# Swaps in a nanobody against a Streptomyces DUF317 protein

The target is a DUF317 domain-containing protein from Streptomyces.

Target sequence: MDAPTARNRPPTHPRIPAPPPPARLALRPPSFPPGPVCGAWWPRSDDLEAELPGLAEAFADQKSRVTRIASHRETWSTAPRTLRVPGHTVQAAWLVSGCDPHSIRLFSRNLRRWDLLVIPPDTVDTTAARLMTAAADPTNHLTASALMAAERRRLPGNDTQ

Starting nanobody, numbered sequentially along the chain: QVQLVESGGGLVQAGGSLRLSCAASGRTISNYNAGWFRQAPGKEREFVAAIAWIKGKTYYADSVKGRFTISRDNAKNTVYLQMNSLKPEDTAVYYCAASNIIGVPPDKAEFYTYWGQGTQVTVSS

A model of the two together, with the target as the first chain:
Amino acid sequence: MDAPTARNRPPTHPRIPAPPPPARLALRPPSFPPGPVCGAWWPRSDDLEAELPGLAEAFADQKSRVTRIASHRETWSTAPRTLRVPGHTVQAAWLVSGCDPHSIRLFSRNLRRWDLLVIPPDTVDTTAARLMTAAADPTNHLTASALMAAERRRLPGNDTQ
Amino acid sequence: QVQLVESGGGLVQAGGSLRLSCAASGRTISNYNAGWFRQAPGKEREFVAAIAWIKGKTYYADSVKGRFTISRDNAKNTVYLQMNSLKPEDTAVYYCAASNIIGVPPDKAEFYTYWGQGTQVTVSS
Repeated sequence: MDAPTARNRPPTHPRIPAPPPPARLALRPPSFPPGPVCGAWWPRSDDLEAELPGLAEAFADQKSRVTRIASHRETWSTAPRTLRVPGHTVQAAWLVSGCDPHSIRLFSRNLRRWDLLVIPPDTVDTTAARLMTAAADPTNHLTASALMAAERRRLPGNDTQ
Repeated sequence: QVQLVESGGGLVQAGGSLRLSCAASGRTISNYNAGWFRQAPGKEREFVAAIAWIKGKTYYADSVKGRFTISRDNAKNTVYLQMNSLKPEDTAVYYCAASNIIGVPPDKAEFYTYWGQGTQVTVSS
């Protein structure tokens, strides 16, 4: 006769929107020649509607209001055409080819463009930090996908490719 | 790009005060998070204090809270650590660090991109 096993889960409550957490972001200094990416973004989930507001706030703090994005459809759990952020909406273009699947392209009102490495949400802290540092390095010439591939080939603690 | 140079270390008696400075060159650090870490002989590097570039929020390790104050002077491109009520346990090499990575825990050294060479603080009993 088995002893019963009880599983206690916290109750699920109706959601009241919480303020978004700050984006985990690193950017190249603006004084250097452009590379394939100008930095990295490390979202906390694959839900772009949940994650974009924090990124947009980070750019607003730097006087760079994001109005449009382009990203690979497969990166995100949904693909809405518009996304709400504090104070405005962002138009999304969903690309299936001709773009790096590990990047997101952001546009400001003045048609400035920012290409960011998108680091998978479940990346461990030390790996994410290395990727963010590499993507924001002013000497970086690697694409978002090449940065991801280079990290997978790093020797210590992981010999598989 | 960003070079950090610490100064103000030295020998001080327990209960005394010392002010460390971290002068940045190459870029204005007003757009960077800054922090202080320390490492005593035979121990792991540990977080001491940080100041965020947006709104200037400060963070302290429990062991120094109430005794140490981090601040910055954007005009001088310098970060300071005022250390009061010093104890022999505060003896360590103190490192200034800075980062353009935002939105991450301020007490994790891996999120700091630029590091100074360190300055020795010795607190005698």

Every structure and outcome here is a computed prediction that has not been checked by measurement.

## CDR3 and neighbouring CDR1

Are the binder swaps N100→T and F111→L bad news for predicted binding? Yes, very bad news, and the starting design remains the running best. In its CDR3, N100 hydrogen-bonds to the backbone of target L27, while F111 lies against target W42, D125 and A129. The variant has no reliable modelled position on the target. A shorter polar side chain and the loss of an aromatic ring could each contribute.

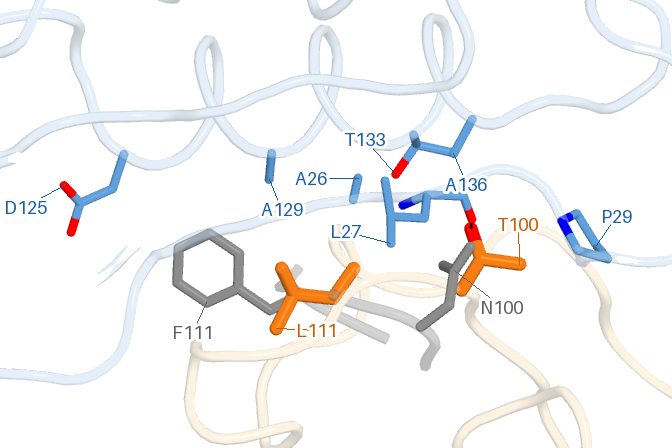
N100→T and F111→L near target L27, D125 and A129, with old side chains gray, new ones orange and target residues blue. In every panel, a dashed line is a polar contact in that particular model; only those that persist from model to model count as bonds in the text.

Do Y32→L and S99→T make the binder stick better in the model? Yes, predicted binding improves, and this design becomes the running best. Neither position 32 in CDR1 nor position 99 in CDR3 touches the target consistently, before or after, and the binder's framework Q1 loses its contact with target P138. The contacts do not explain the gain, though an effect on loop shape is possible.

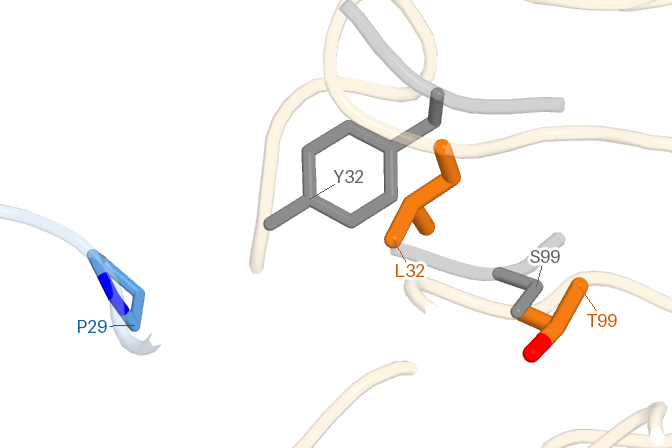
Y32→L and S99→T, shown with target P29.

## CDR3 across the target's strand and helix

How is the design with I101→V and G103→K expected to bind, compared with the running best? Much more weakly. Binder I101 rests on A129 and M132 of a target helix, and the backbone of binder G103 hydrogen-bonds to target R44. After the swaps, the model cannot place the binder with confidence. Valine may fall short of the helix, and lysine brings a positive charge close to an arginine, but the two effects cannot be separated.

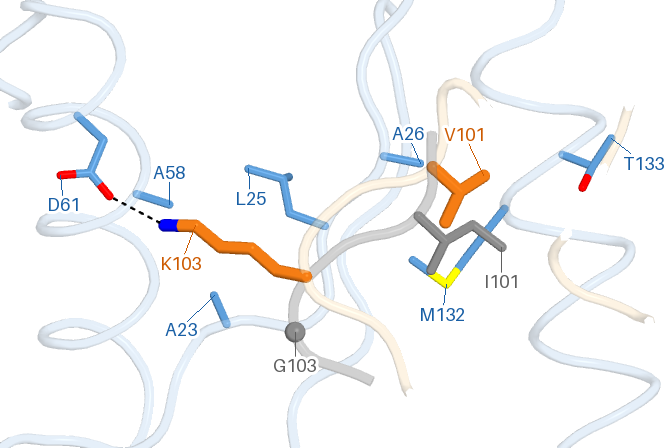
I101→V and G103→K, with target A23, L25, A26 and M132.

Is the design with E110→G and F111→M predicted to be a poorer binder than the running best? Yes, a poorer one. Binder E110 leans on target D125 and T126, putting two negative charges close together. Glycine removes that repulsion but also the packing, and only grazes target A129. M111 keeps all of the phenylalanine's partners, while binder N100 loses its hydrogen bond to target L27. Any relief from removing the charge seems to be outweighed.

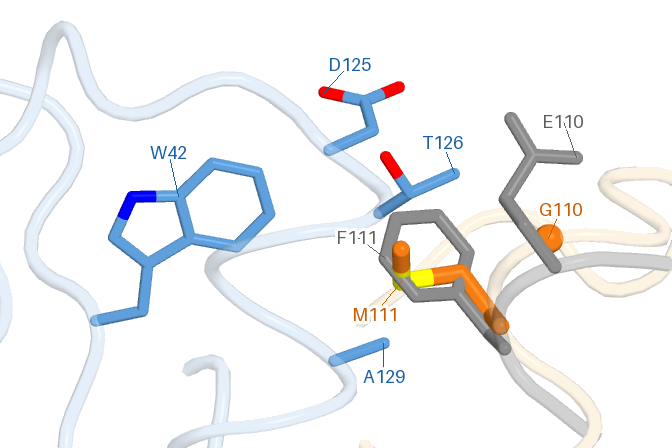
E110→G and F111→M beside target W42, D125, T126 and A129.

Does the design with I102→Y and F111→I come out better, worse or tied in predicted binding? Far worse. Binder I102 pairs backbone to backbone with L25 in a target strand and also packs against it. The variant yields no dependable complex. Tyrosine may be too bulky beside the strand, or the branched isoleucine may fit poorly where the flat ring at 111 meets target W42.

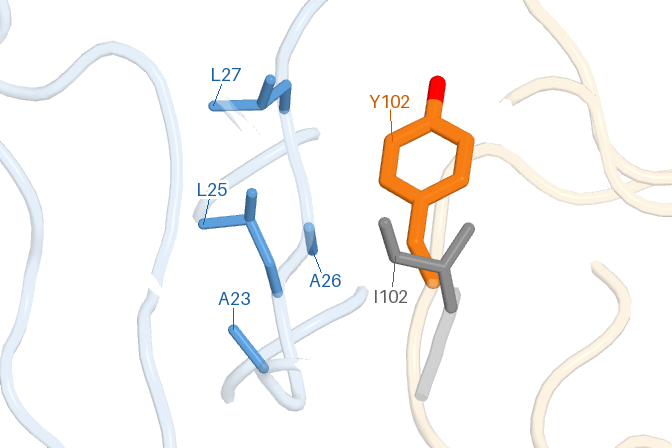
I102→Y next to target A23, L25, A26 and L27.

With I102→D and G103→H, is modelled binding tightened or loosened? Loosened, by the look of it. D102 keeps the backbone pairing with target L25 but gives up the side-chain packing. H103 keeps the bond to target R44, lies against target P22, A23 and R24, and hydrogen-bonds to the A23 backbone. Binder V104 also reaches target W42. The added contacts bring no net benefit, perhaps because aspartate is costly to shield from water or because the loop prefers glycine's flexibility.

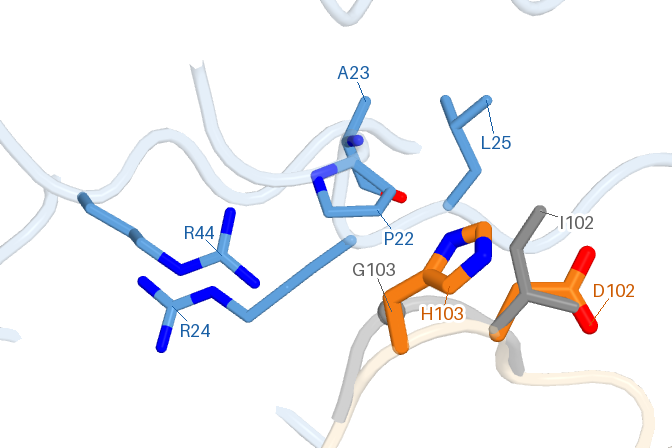
I102→D and G103→H among target P22, A23, R24, L25 and R44.

Do G103→R and E110→D spell bad news for predicted binding? Yes, the expected loss is large, and no convincing bound arrangement emerges. Arginine puts a long, positive side chain where the binder's glycine bonds to target R44, itself positive. Aspartate shortens the side chain that packs against target D125 and T126 while keeping its negative charge. Either could be responsible.

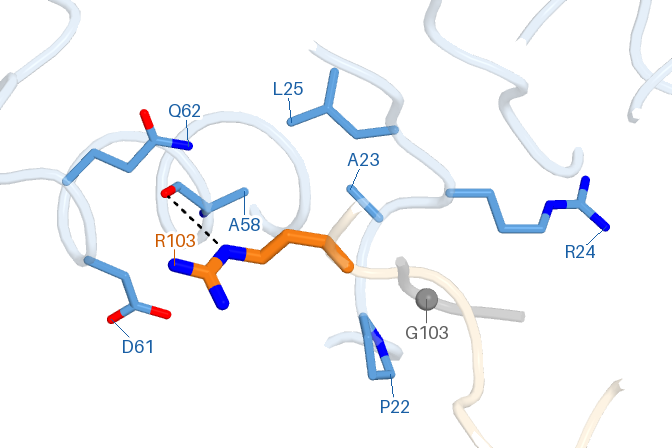
G103→R, with target P22, A23, R24 and L25.

## Around target W42, R44 and the helix

Do F111→I and T113→P help the binder stick in the model? No, they make predicted binding much worse. Where the binder's phenylalanine meets target W42, D125 and A129, isoleucine only brushes A129. Binder E110 also moves away from target D125. Proline at 113 still touches target T133, as threonine does, so the visible damage centres on 111, although proline could also distort the backbone.

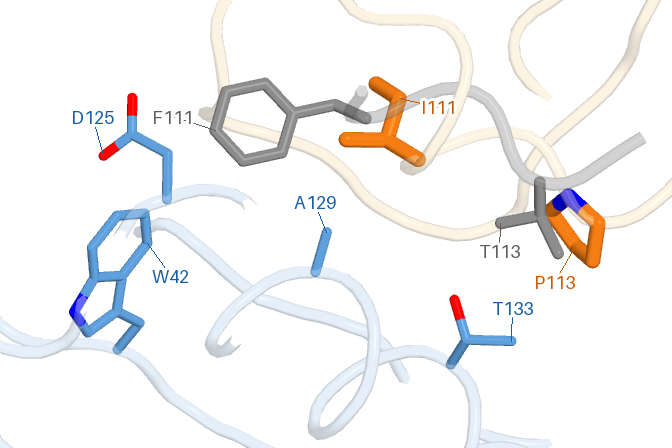
F111→I and T113→P facing target W42, D125, A129 and T133.

How does predicted binding with W53→Y and F111→P compare with the running best? It is far weaker, and the binder's placement becomes uncertain. W53, in CDR2, has no lasting contact with the target to lose. Proline at 111 removes both the ring that meets target W42 and a backbone NH, making it the likelier cause, though it is not tested alone.

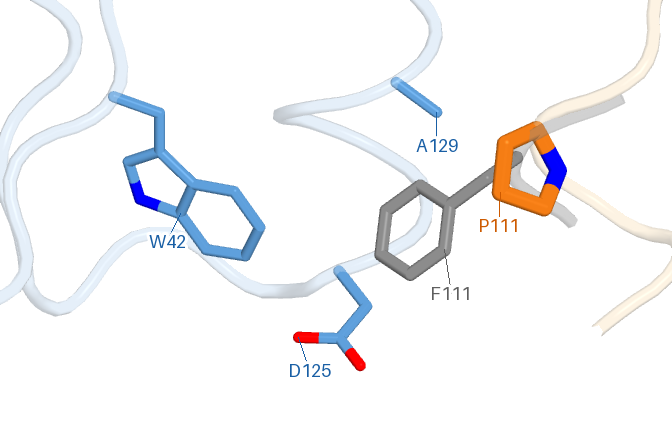
F111→P near target W42, D125 and A129.

Do G103→A and T113→S give a poorer binder in the prediction? Yes, a much poorer one, which sits differently on the target. A103 loses the bond to target R44 and only skims target L25 and A26, while S113 lets go of target T133. Binder N100, P105 and E110 pick up target P29, R24 and A129 respectively, but binder F111 leaves target W42 and D125, and E110 also leaves D125. Adding one methyl group and removing another apparently suffices to unsettle the loop.

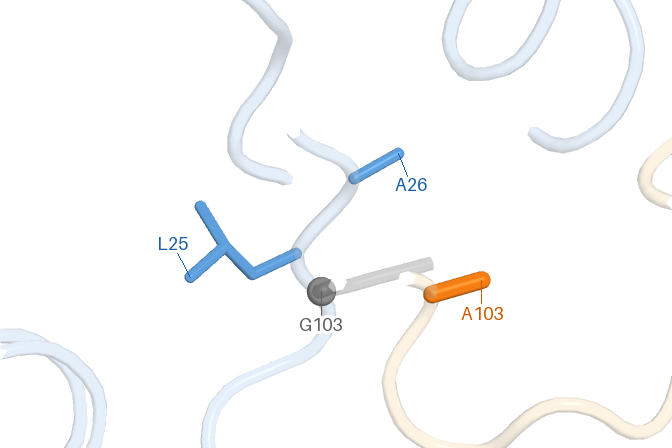
G103→A with target L25 and A26, the old binder overlaid on the new pose.

Is the design with R27→N and F111→A better, worse or tied in modelled binding? Worse, by a wide margin, with no trustworthy docked structure. Binder R27, in CDR1, lies against target P29, which the shorter asparagine may not reach. Alanine strips away the ring at 111, probably leaving a gap beside target W42, D125 and A129.

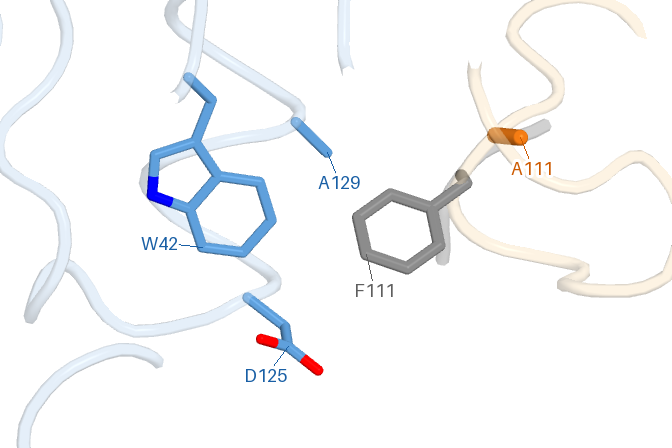
F111→A opposite target W42, D125 and A129.

Do E110→V and F111→Y tighten or loosen predicted binding? They appear to tighten it, and this design becomes the running best. V110 keeps the packing on target D125 and T126 without setting a negative charge beside D125. Y111 keeps an aromatic ring against target W42, D125 and A129. Unlike the earlier glycine and methionine pair, these swaps seem to remove the repulsion while preserving the fit, though neither can be credited alone.

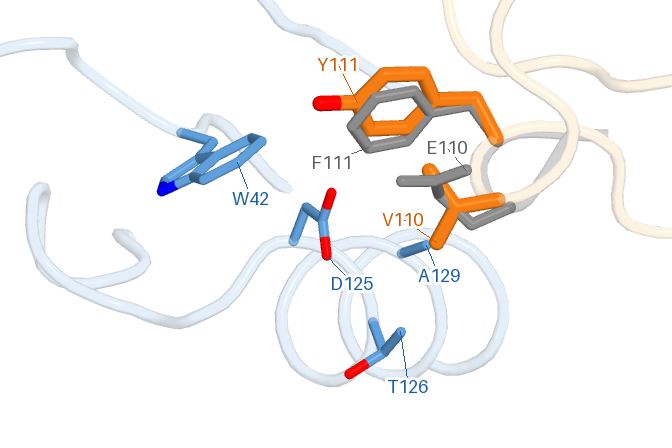
E110→V and F111→Y against target W42, D125, T126 and A129.

## The strand edge and target R24

Are N100→D and I102→Q bad news for modelled binding? No, neither good nor bad, so the running best is unchanged. In that design, binder N100 only lightly touches target L25, A26, L27 and A136, and aspartate does the same apart from A136. Q102 loses the packing on target L25 but retains the backbone pairing. This suggests that the pairing matters more than a hydrophobic side chain at 102.

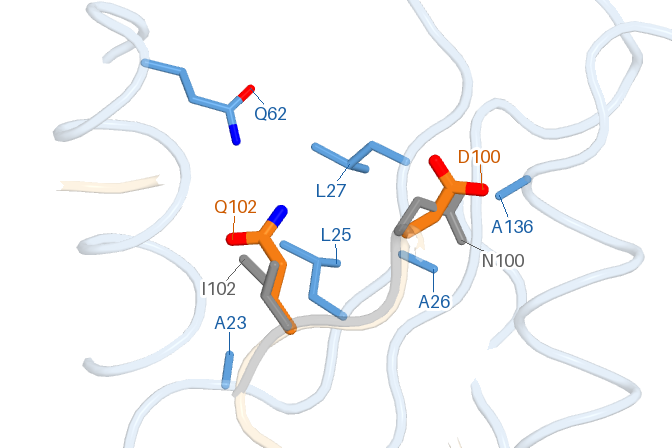
N100→D and I102→Q along target L25, A26, L27 and A136.

Is the binder expected to stick better with W53→K and I102→T? Yes, predicted binding improves, giving a new running best. Binder position 53 stays clear of steady contact as either tryptophan or lysine. T102 keeps the backbone pairing with target L25 and trades isoleucine's packing for an extra hydrogen bond to the L25 backbone. Threonine is branched like isoleucine, a shape that suits strands, and adds a hydroxyl. That plausibly explains the gain, though K53 may contribute indirectly.

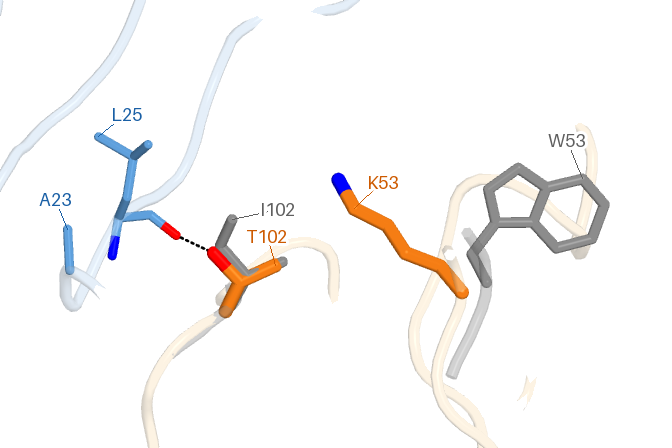
W53→K and I102→T, shown with target A23 and L25.

How is the design with I101→M and V104→W predicted to bind, relative to the running best? Far more weakly, and from a shifted position. M101 still meets target M132 but loses A129. Binder V104 rests against target R24, whereas tryptophan finds no stable partner. Binder T102 gains a hydrogen bond to the backbone of target A23, which does not make up the difference. The larger side chains probably do not fit the original arrangement.

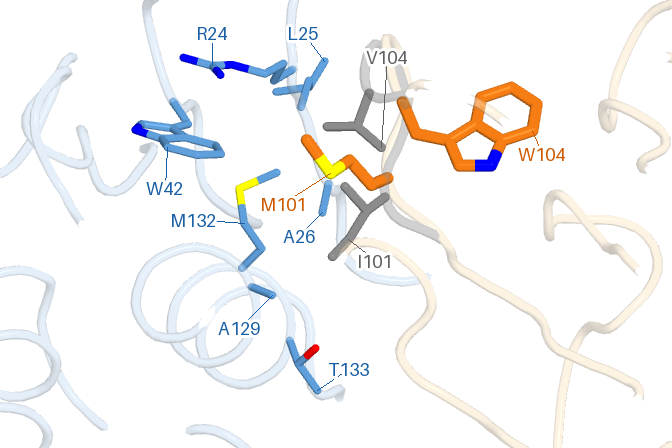
I101→M and V104→W, with target R24, W42, A129 and M132.

Do V104→D and V110→Y make for a poorer predicted binder? Yes, a far poorer one. D104 stays against target R24 and forms a salt bridge with target R44. Y110 keeps the packing on target D125 and T126 and adds a hydrogen bond to D125. However, binder Y111 loses both target W42 and D125. The new polar bonds seem to come at the expense of that ring's seat, perhaps through crowding by the adjacent tyrosine.

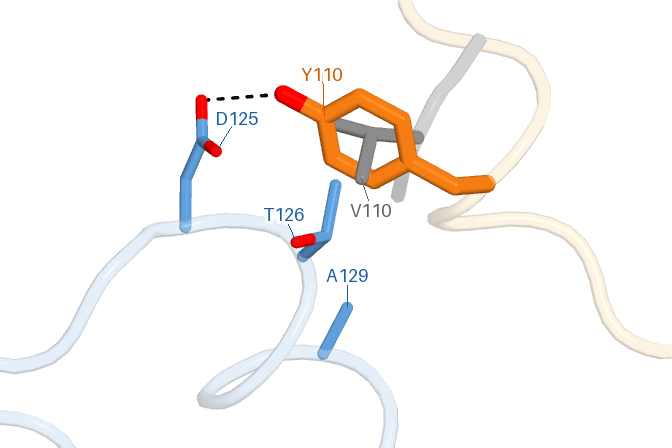
V110→Y beside target D125, T126 and A129.

Is predicted binding better, worse or tied with N100→M and V104→E? Much worse. In the running best, binder N100 hydrogen-bonds to the backbone of target L27, while methionine cannot donate that bond and instead touches target A136. E104 keeps the packing on target R24 and adds a salt bridge to it, but binder R27 loses target P29. As with aspartate at 104, a new salt bridge does not rescue the design, possibly because exposed charges are already well satisfied by water.

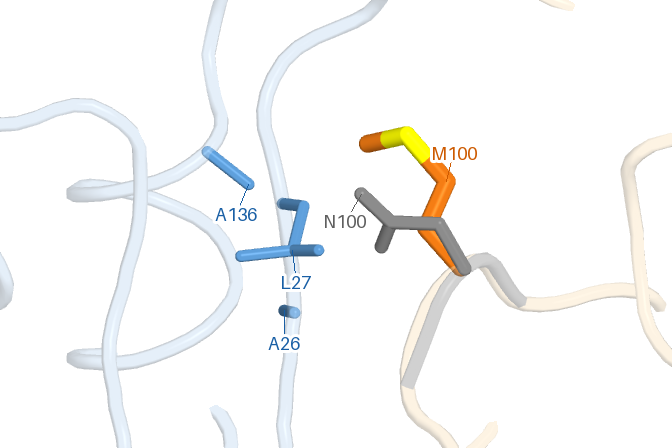
N100→M near target A26, L27 and A136.

## What this target wants

The best design overall carries Y32→L, W53→K, S99→T, I102→T, E110→V and F111→Y. It is predicted to bind far better than the start, with a confidently modelled interface.

Its sequence: QVQLVESGGGLVQAGGSLRLSCAASGRTISNLNAGWFRQAPGKEREFVAAIAKIKGKTYYADSVKGRFTISRDNAKNTVYLQMNSLKPEDTAVYYCAATNITGVPPDKAVYYTYWGQGTQVTVSS

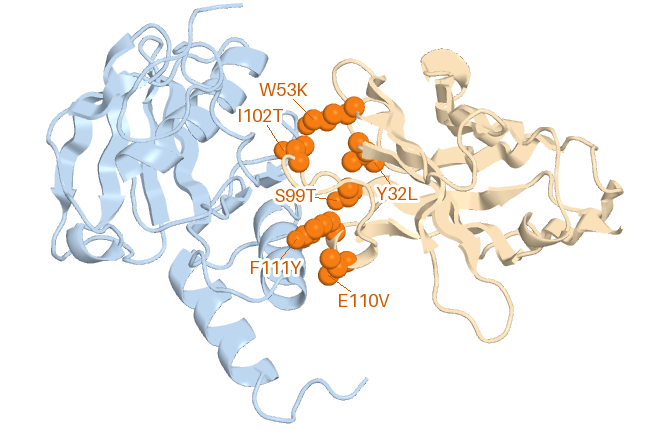
The final complex, with the target pale blue, the binder pale orange and side chains that differ from the start as orange spheres.

The predictions favor an interface carried by CDR3, with help from binder R27 on target P29. Since every design pairs two swaps, the preferences at single positions are inferences.

Along the target strand, they favor a small polar residue at binder 100, such as asparagine bonding to L27, and threonine at 102, bonding twice to the L25 backbone. Binder 103 does best as glycine, with its backbone bonded to target R44, and 104 as a compact valine against target R24.

On the helix side, they favor isoleucine at binder 101 against target A129 and M132, and a small uncharged side chain such as valine at 110 against target D125 and T126. Binder 111 calls for an aromatic ring against target W42 and D125, and 113 for threonine, which packs against and hydrogen-bonds to target T133.

The predictions argue against non-aromatic residues at 111, any side chain at 103, bulk or negative charge at 104 and 110, and new salt bridges or hydrogen bonds that displace existing contacts.